The target was a bacterial fimbrial protein.

Target sequence: MKTFLTAFVMLATTSAMAATTGTLQLQGVVGVTNEIIINAKAEATALNIIGGETNRNVAEVTEKSNSPTGYKINMKSANAGRLIHTTDNGKQTPYTVSYNGQSAISLHQTDQTVKTVSNLNNMTTQTSQVIVNVTPLSNAMAGTYQDTVTISIVAN

Starting minibinder: MTIEVELRGRTYTFEVEEIDDGPNWAFIPLRIGEDRYLDIWYQIDDGRPSFKAYASYDPDEDDALSDEELDELGEKVFDAFEEWRERRRRED

Predicted complex (target, then binder):
């Protein structure tokens, strides 16, 4: 009844009989990679609040994946698409984002898909530009206006 | 509290408790479906509102609004939110 278990150690030490042929199983496993690197430009922290911005390139995102089903890029922002003054949240201006040449959208605090890449056959690296448009705030109070954008890569 | 406005048979909603506003401006995220928003920014200058709209999605042809439709929607949103703000002030 209990013959089973300990035999496991001896499985690798089977018969010593001579043979003219044998087989060797070889196997390797490659895990899924989904990675991004956000390379912010100096312009990302020097946005013109008073005059606004039109099509300002603020970052390059490197996307790396070997997912056979492809991947999506999602974006969200902490301030829901507004650059907000750090000490007076009543002072703010909206902005939109264009990812990889797509139409500009207003970000929210939940993920919005901004790029979808179909099935991949190998490890693939792509780059995408992050372009922003900032609505002018001509009477802006002095200070720092900011938001935090989260960019993520997920398998399809 | 959910306020509902309608334009061309399409329903837009917003929650008054979630609105960022000041004495002469408001930022109103109008929900028009699952995870879809049309954000209305209005400012009041000399008693007159002006509007900008920002979509959180890439609108198709059926979702696009003309300038006149955006003005009409903006006026509806402005009237509804200003009425609520007026009531809020009186209750304080």
């Amino acid at each position: 009844m209990k013959t089973f278990l300990t035999a496991f150690v001896m499985l690798a030490t089977t018969s010593a009989m001579a043979a003219t042929t044998g087989t060797l199983q070889l196997q390797g496993v490659v895990g899924v990679t989904n990675e991004i690197i956000i390379n912010a430009k100096a312009e990302a922290t020097a946005l013109n609040i008073i005059g606004g911005e039109t099509n300002r390139n603020v970052a390059e995102v490197t996307e790396k994946s070997n997912s056979p089903t492809g991947y999506k890029i999602n974006m969200k922002s902490a301030n829901a698409g507004r650059l907000i003054h750090t000490t007076d949240n009543g002072k703010q201006t909206p902005y939109t984002v264009s990812y990889n040449g797509q139409s500009a959208i207003s970000l929210h605090q939940t993920d919005q898909t901004v790029k979808t890449v179909s099935n991949l056959n190998n490890m693939t690296t792509q780059t995408s530009q992050v372009i922003v448009n900032v609505t002018p705030l001509s009477n802006a109070m002095a200070g720092t206006y900011q938001d935090t954008v989260t960019i993520s890569i997920v398998a399809n | 509290m959910t306020i509902e406005v309608e334009l061309r048979g399409r329903t837009y909603t917003f929650e008054v408790e979630e609105i960022d506003d000041g004495p002469n401006w408001a930022f109103i995220p109008l929900r028009i479906g699952e995870d879809r928003y049309l954000d209305i920014w209005y400012q009041i200058d000399d008693g007159r509102p002006s509007f900008k709209a920002y979509a959180s999605y890439d609108p198709d042809e059926d979702d696009a609004l003309s300038d006149e439709e955006l003005d009409e929607l903006g006026e509806k949103v402005f009237d509804a939110f200003e009425e609520w703000r007026e009531r809020r002030r009186r209750e304080d």

Every structure and every effect on binding described here was predicted by computer, and none was measured.

The first mutant, Pro29→Ser/Ser56→Val, ranked worse than the starting design. The binder's Pro29, on a strand, had only grazed the target's His108, while Ser56, in a loop, had brushed the target's Ile105, Ser106, His108 and Gln112. The mutant could not be placed confidently on the target. Such light contacts hardly explained the loss, and the starting design remained the parent sequence.

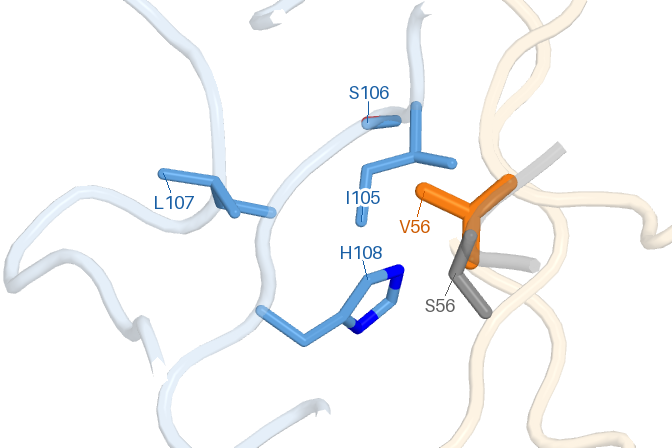
Ser56→Val laid onto the parent's pose near the target's Ile105, Ser106, Leu107 and His108, with the old side chain gray, the new one orange and target residues blue. The close-ups each come from a single predicted structure, whose polar contacts are dashed; the discussion ignores those that don't recur across predictions.

Phe27→Trp was expected to enhance affinity greatly. On the binder's fourth strand, phenylalanine had rested against the target's Arg82. Tryptophan kept that contact and also reached the target's Ala80. Its larger, electron-rich ring system is a good partner for arginine and probably covered more of this patch. This mutant became the parent sequence.

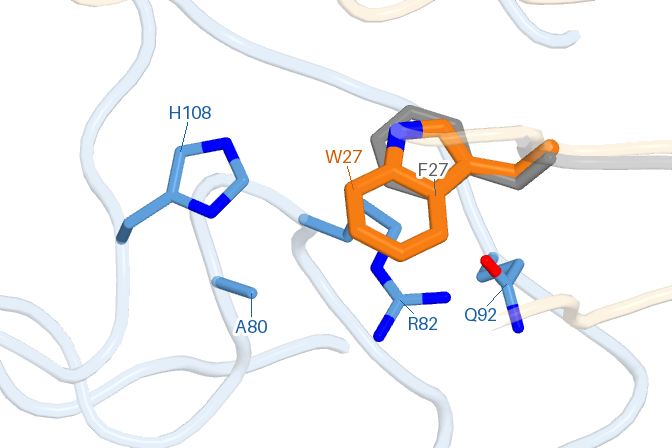
Phe27→Trp beside the target's Ala80, Arg82, Gln92 and His108.

With Asp20→Gln/Asp39→Thr, the modelled interface deteriorated sharply. Both binder aspartates sat on strands. Asp20 had formed a salt bridge with the target's Arg82 and a hydrogen bond with its Gln92, and Asp39 had hydrogen-bonded to the target's Ser106 and His108. Glutamine lacks the charge for a salt bridge, and threonine has a shorter reach. Either could have explained why no reliable pose emerged, and neither was kept.

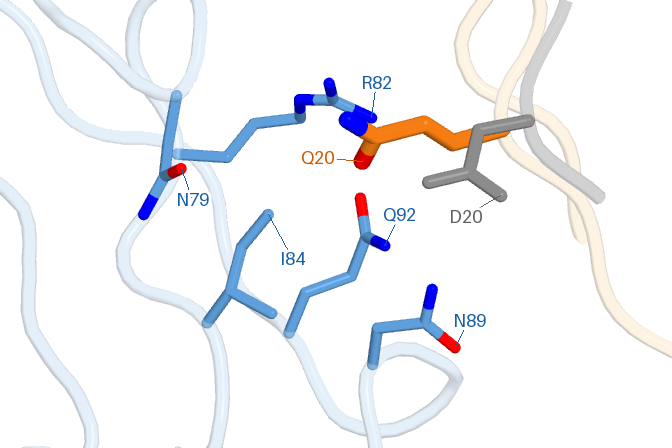
Asp20→Gln superimposed on the parent's pose, with the target's Asn79, Arg82, Ile84, Asn89 and Gln92.

Next came Trp27→Phe/Ala53→Ile, which ranked far worse. Back at binder position 27, phenylalanine still lay against the target's Arg82 but no longer reached Ala80. Strand position 53 had no lasting contact with the target as either alanine or isoleucine. Since tryptophan alone had produced a large gain, its removal probably explained much of this loss. Trp27 stayed.

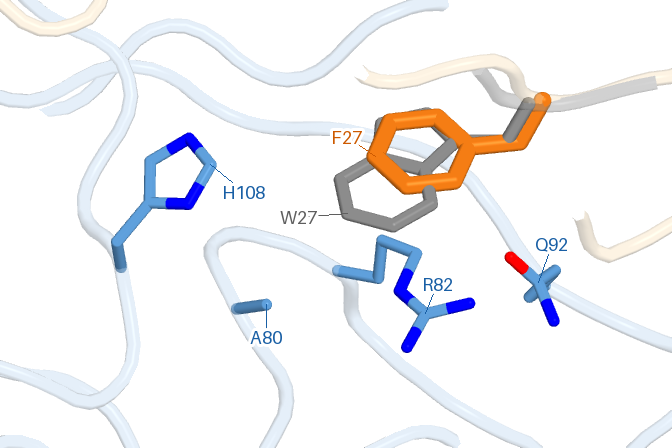
Trp27→Phe with the target's Ala80, Arg82, Gln92 and His108.

The predicted effect of Asp39→Leu/Trp41→Leu was strongly negative. Both positions lay on the binder's fifth strand, where Trp41 had leaned on the target's Gln92 and Pro94. Leucine could offer neither that broad ring face nor the hydrogen bonds from Asp39 to the target's Ser106 and His108. The model found no dependable arrangement of the complex, and the pair was dropped.

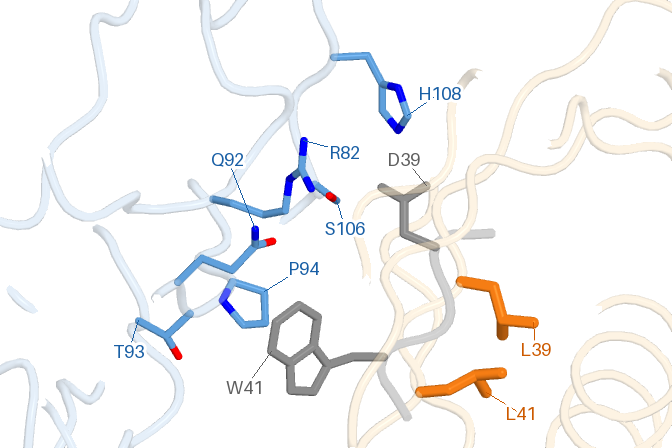
Asp39→Leu/Trp41→Leu overlaid on the parent's pose, among the target's Arg82, Gln92, Thr93, Pro94, Ser106 and His108.

Ala55→Gly/Pro59→Ser was predicted to be very harmful. Ala55, on the binder's sixth strand, had made a backbone-to-backbone hydrogen bond with the target's Ser106, and Pro59, in the following loop, had sat against the target's Ser103. Glycine can make the same backbone bond, but both substitutions add flexibility, which may have loosened this stretch. The mutant's position on the target was uncertain, and the parent sequence stood.

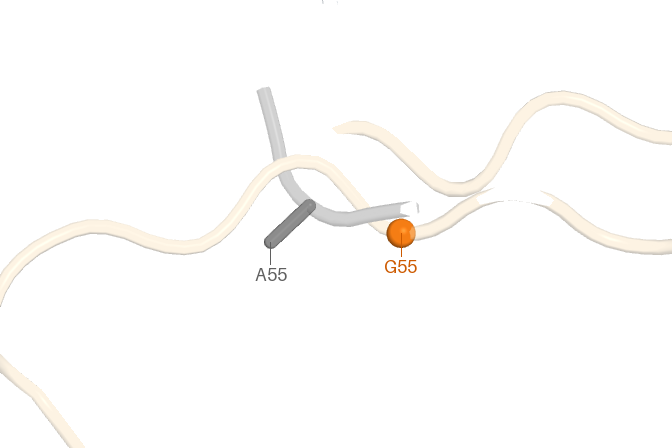
Ala55→Gly, with no target residue close enough to be drawn.

For Tyr37→Leu/Asp58→Tyr, the model pointed to a large reduction in affinity. Tyr37, on the binder's fifth strand, had packed against the target's His108, a contact that leucine might reproduce poorly without a flat ring. Loop residue Asp58 had only skimmed the target's Gln102 and Ile105 in this parent, though a bulky tyrosine there could have crowded them. With no trustworthy pose to separate these possibilities, neither substitution could be blamed alone. Both were discarded.

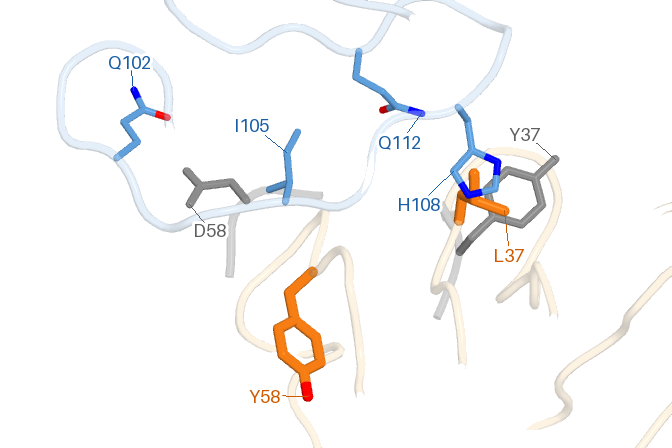
Asp58→Tyr/Tyr37→Leu laid onto the parent's pose, with the target's Gln102, Ile105, His108 and Gln112.

The mutant Tyr37→Arg/Pro59→Tyr ranked far below the parent sequence. It replaced the binder's ring against the target's His108 with a flexible, charged chain, and the compact proline against the target's Ser103 with a large aromatic group. Again the binder could not be positioned with confidence, and the mutant was set aside. Tyr37 and Pro59 had now each been replaced twice with heavy predicted losses, which suggested that they mattered, although neither was changed alone.

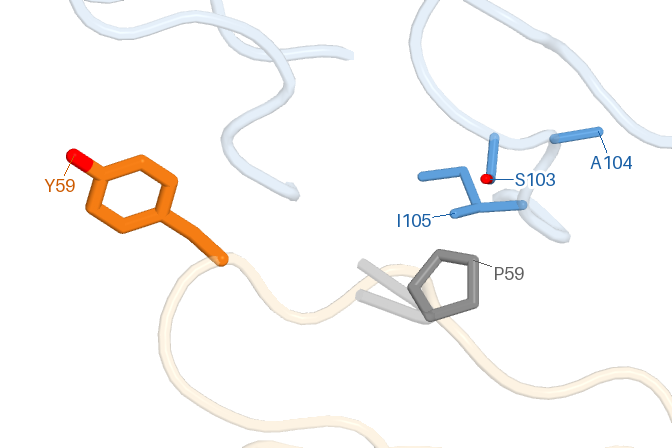
Pro59→Tyr superimposed on the parent's pose, next to the target's Ser103, Ala104 and Ile105.

With Asp35→Asn/Asp39→His, the modelled interface improved. In a binder loop, Asp35 had made only glancing contact with the target's Gln112. Asn35 hydrogen-bonded to the target's Thr110 and Gln112 and to the backbone of Asp111. An amide can donate as well as accept hydrogen bonds, and losing a negative charge near Asp111 may have helped too.

At binder position 39, histidine preserved the hydrogen bonds to the target's Ser106 and His108, and its ring extended the packing from His108 to Ala80 and Ser106. It combined reach with polar atoms, which may have set it apart from threonine and leucine. The two substitutions shared the credit and both entered the parent sequence.

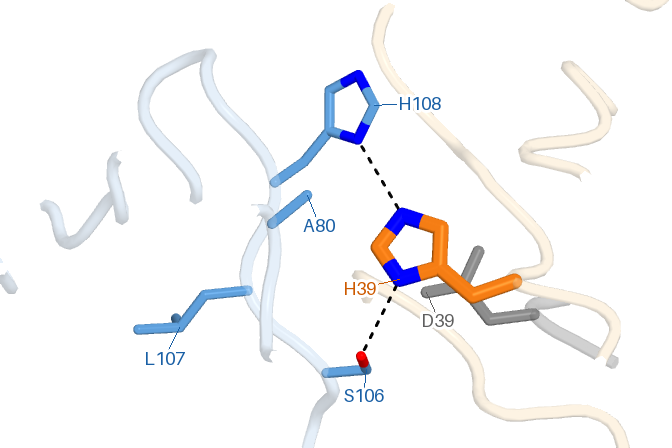
Asp39→His among the target's Ala80, Ser106, Leu107 and His108.

Asn35→Tyr/Ala55→Glu was expected to reduce affinity. Tyr35 retained a hydrogen bond from its backbone to the target's Gln112, but the side-chain bonds to Thr110, Asp111 and Gln112 disappeared. The binder's Glu55 kept the backbone bond to the target's Ser106. The lost bonds made position 35 the likelier cause, although a cost from the new charge at 55 could not be excluded. The parent sequence was retained.

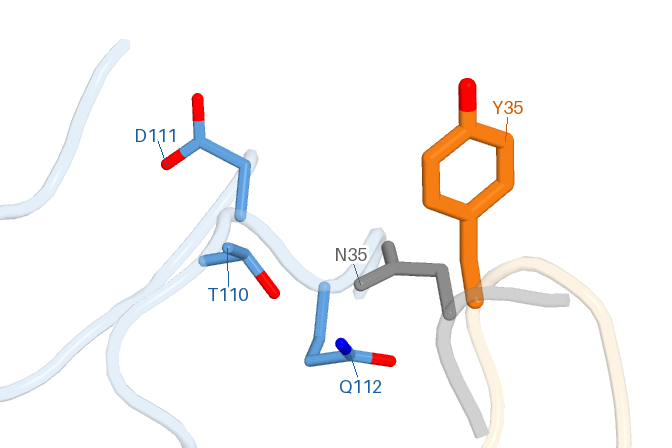
Asn35→Tyr beside the target's Thr110, Asp111 and Gln112.

Tyr57→Phe was predicted to be harmless, with no real gain. Either ring at this binder loop position only brushed the target's Ile105 and Gln112, so the hydroxyl apparently contributed little. Tyrosine was left in place.

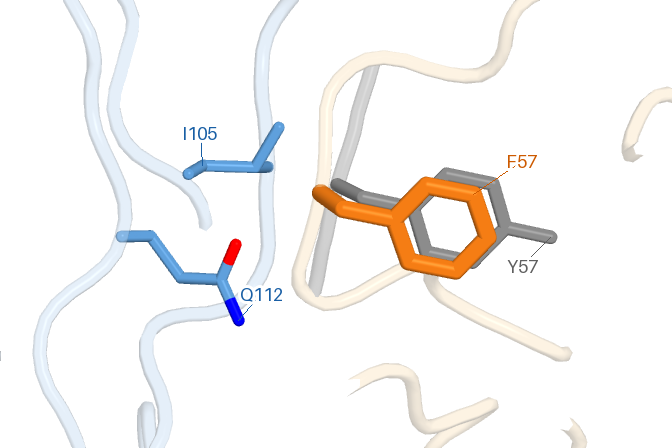
Tyr57→Phe near the target's Ile105 and Gln112.

The modelled interface deteriorated severely with Trp27→Ile/Ser56→Ala, which yielded no convincing pose. Isoleucine is hydrophobic, but it lacks the wide aromatic face that the binder's Trp27 had laid over the target's Ala80 and Arg82. That fitted the earlier advantage of tryptophan over phenylalanine. However, Ser56, lightly touching the target around Ile105 and Ser106, had also been replaced in the first mutant and could have contributed. Neither substitution went forward.

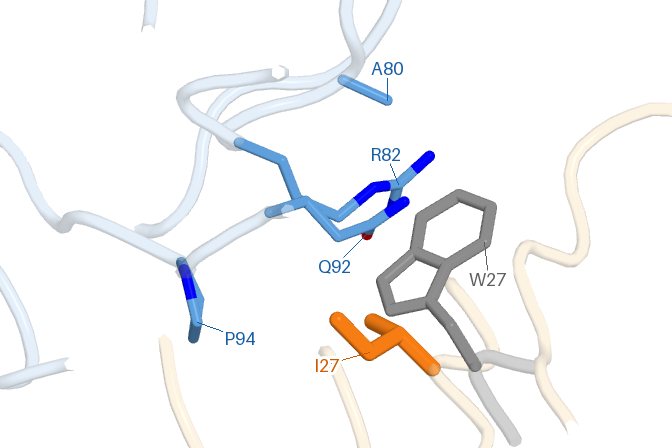
Trp27→Ile with the target's Ala80, Arg82, Gln92 and Pro94.

The predicted effect of Val16→Thr/Ala64→Pro was positive. Both positions lay in binder loops, and neither touched the target consistently before or after, so the contacts did not explain the gain. A more polar residue at 16 or a stiffer loop at 64 might have favored the binder's own fold. Both were carried into the parent sequence.

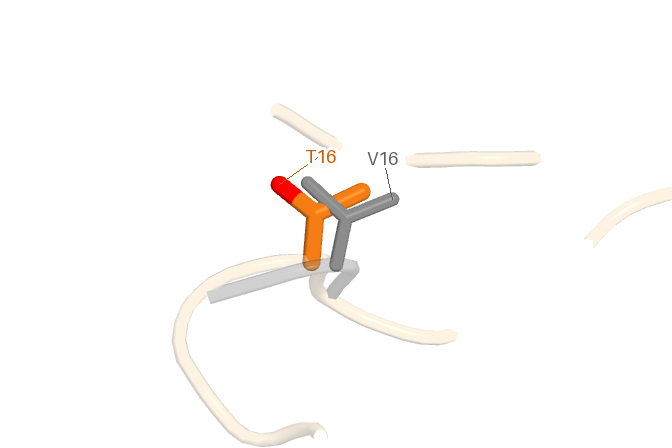
Val16→Thr, with no target residue near enough to be shown.

Tyr57→Phe, tried again in this new background, ranked about level with the parent sequence. The binder's ring still just skirted the target's Ile105 and Gln112, with or without its hydroxyl, and the substitution was not adopted.

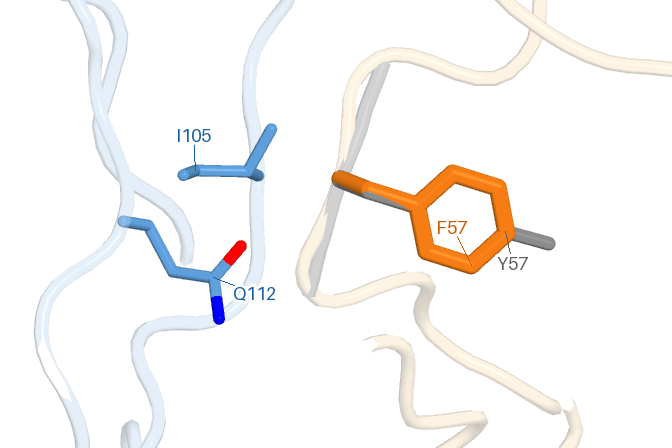
Tyr57→Phe in the updated binder, alongside the target's Ile105 and Gln112.

Tyr54→Phe/Ala55→Pro left the predicted affinity essentially unchanged. On the binder's sixth strand, Phe54 still packed against the target's Pro94 but lost tyrosine's contact with Thr96 and its hydrogen bond to Thr135. Pro55 maintained the backbone bond to the target's Ser106, presumably through its carbonyl, since proline has no amide hydrogen. Either the lost contacts were worth little or the proline offset them. The parent sequence stayed as it was.

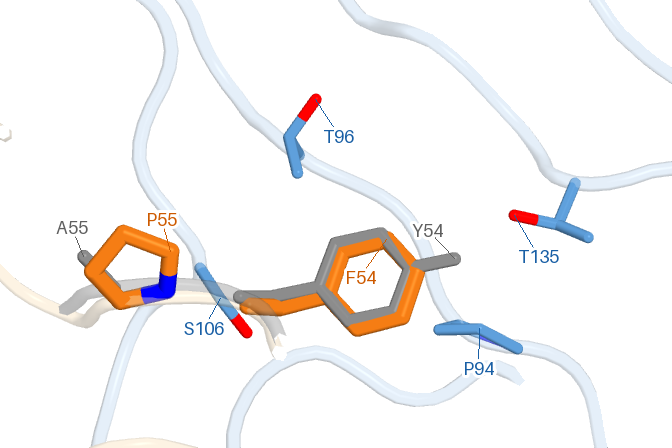
Tyr54→Phe/Ala55→Pro with the target's Pro94, Thr96, Ser106 and Thr135.

The best design overall carried Val16→Thr/Phe27→Trp/Asp35→Asn/Asp39→His/Ala64→Pro. It ranked far better than the starting design, and its interface was predicted with confidence.

Final sequence: MTIEVELRGRTYTFETEEIDDGPNWAWIPLRIGENRYLHIWYQIDDGRPSFKAYASYDPDEDDPLSDEELDELGEKVFDAFEEWRERRRRED

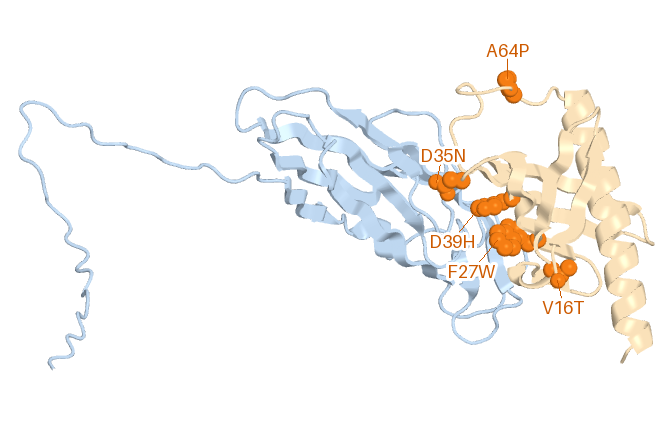
The final complex, with the target pale blue, the binder pale orange and the side chains that differ from the start shown as orange spheres.

For this target, the predictions favored a large aromatic side chain over its Ala80 and Arg82, and the binder's Trp27 was the only gain traced to a single substitution. They also favored polar groups facing the target's loops: His39 packed against and hydrogen-bonded to Ala80, Ser106 and His108, while Asn35 ended up bonded to Thr110 and the backbone of Asp111.

Around these, the best models kept the binder's acidic Asp20 at the target's Arg82, along with a set of rings: Trp25, never varied, on the target's Gly90 and Gln92, Trp41 on Gln92 and Pro94, Tyr37 on His108 and Tyr54 on Pro94. Binder position 55 held the target's Ser106 through its backbone, and the hydroxyls of Tyr54 and Tyr57 appeared dispensable.

The predictions argued against shrinking Trp27, trading interface rings for non-aromatic side chains, neutralizing Asp20, putting threonine or leucine at 39 or tyrosine at 35, and disturbing Ala55 with glycine or replacing Ser56 or Pro59. Most of those warnings came from paired substitutions, so they applied more firmly to the pairs than to any one position.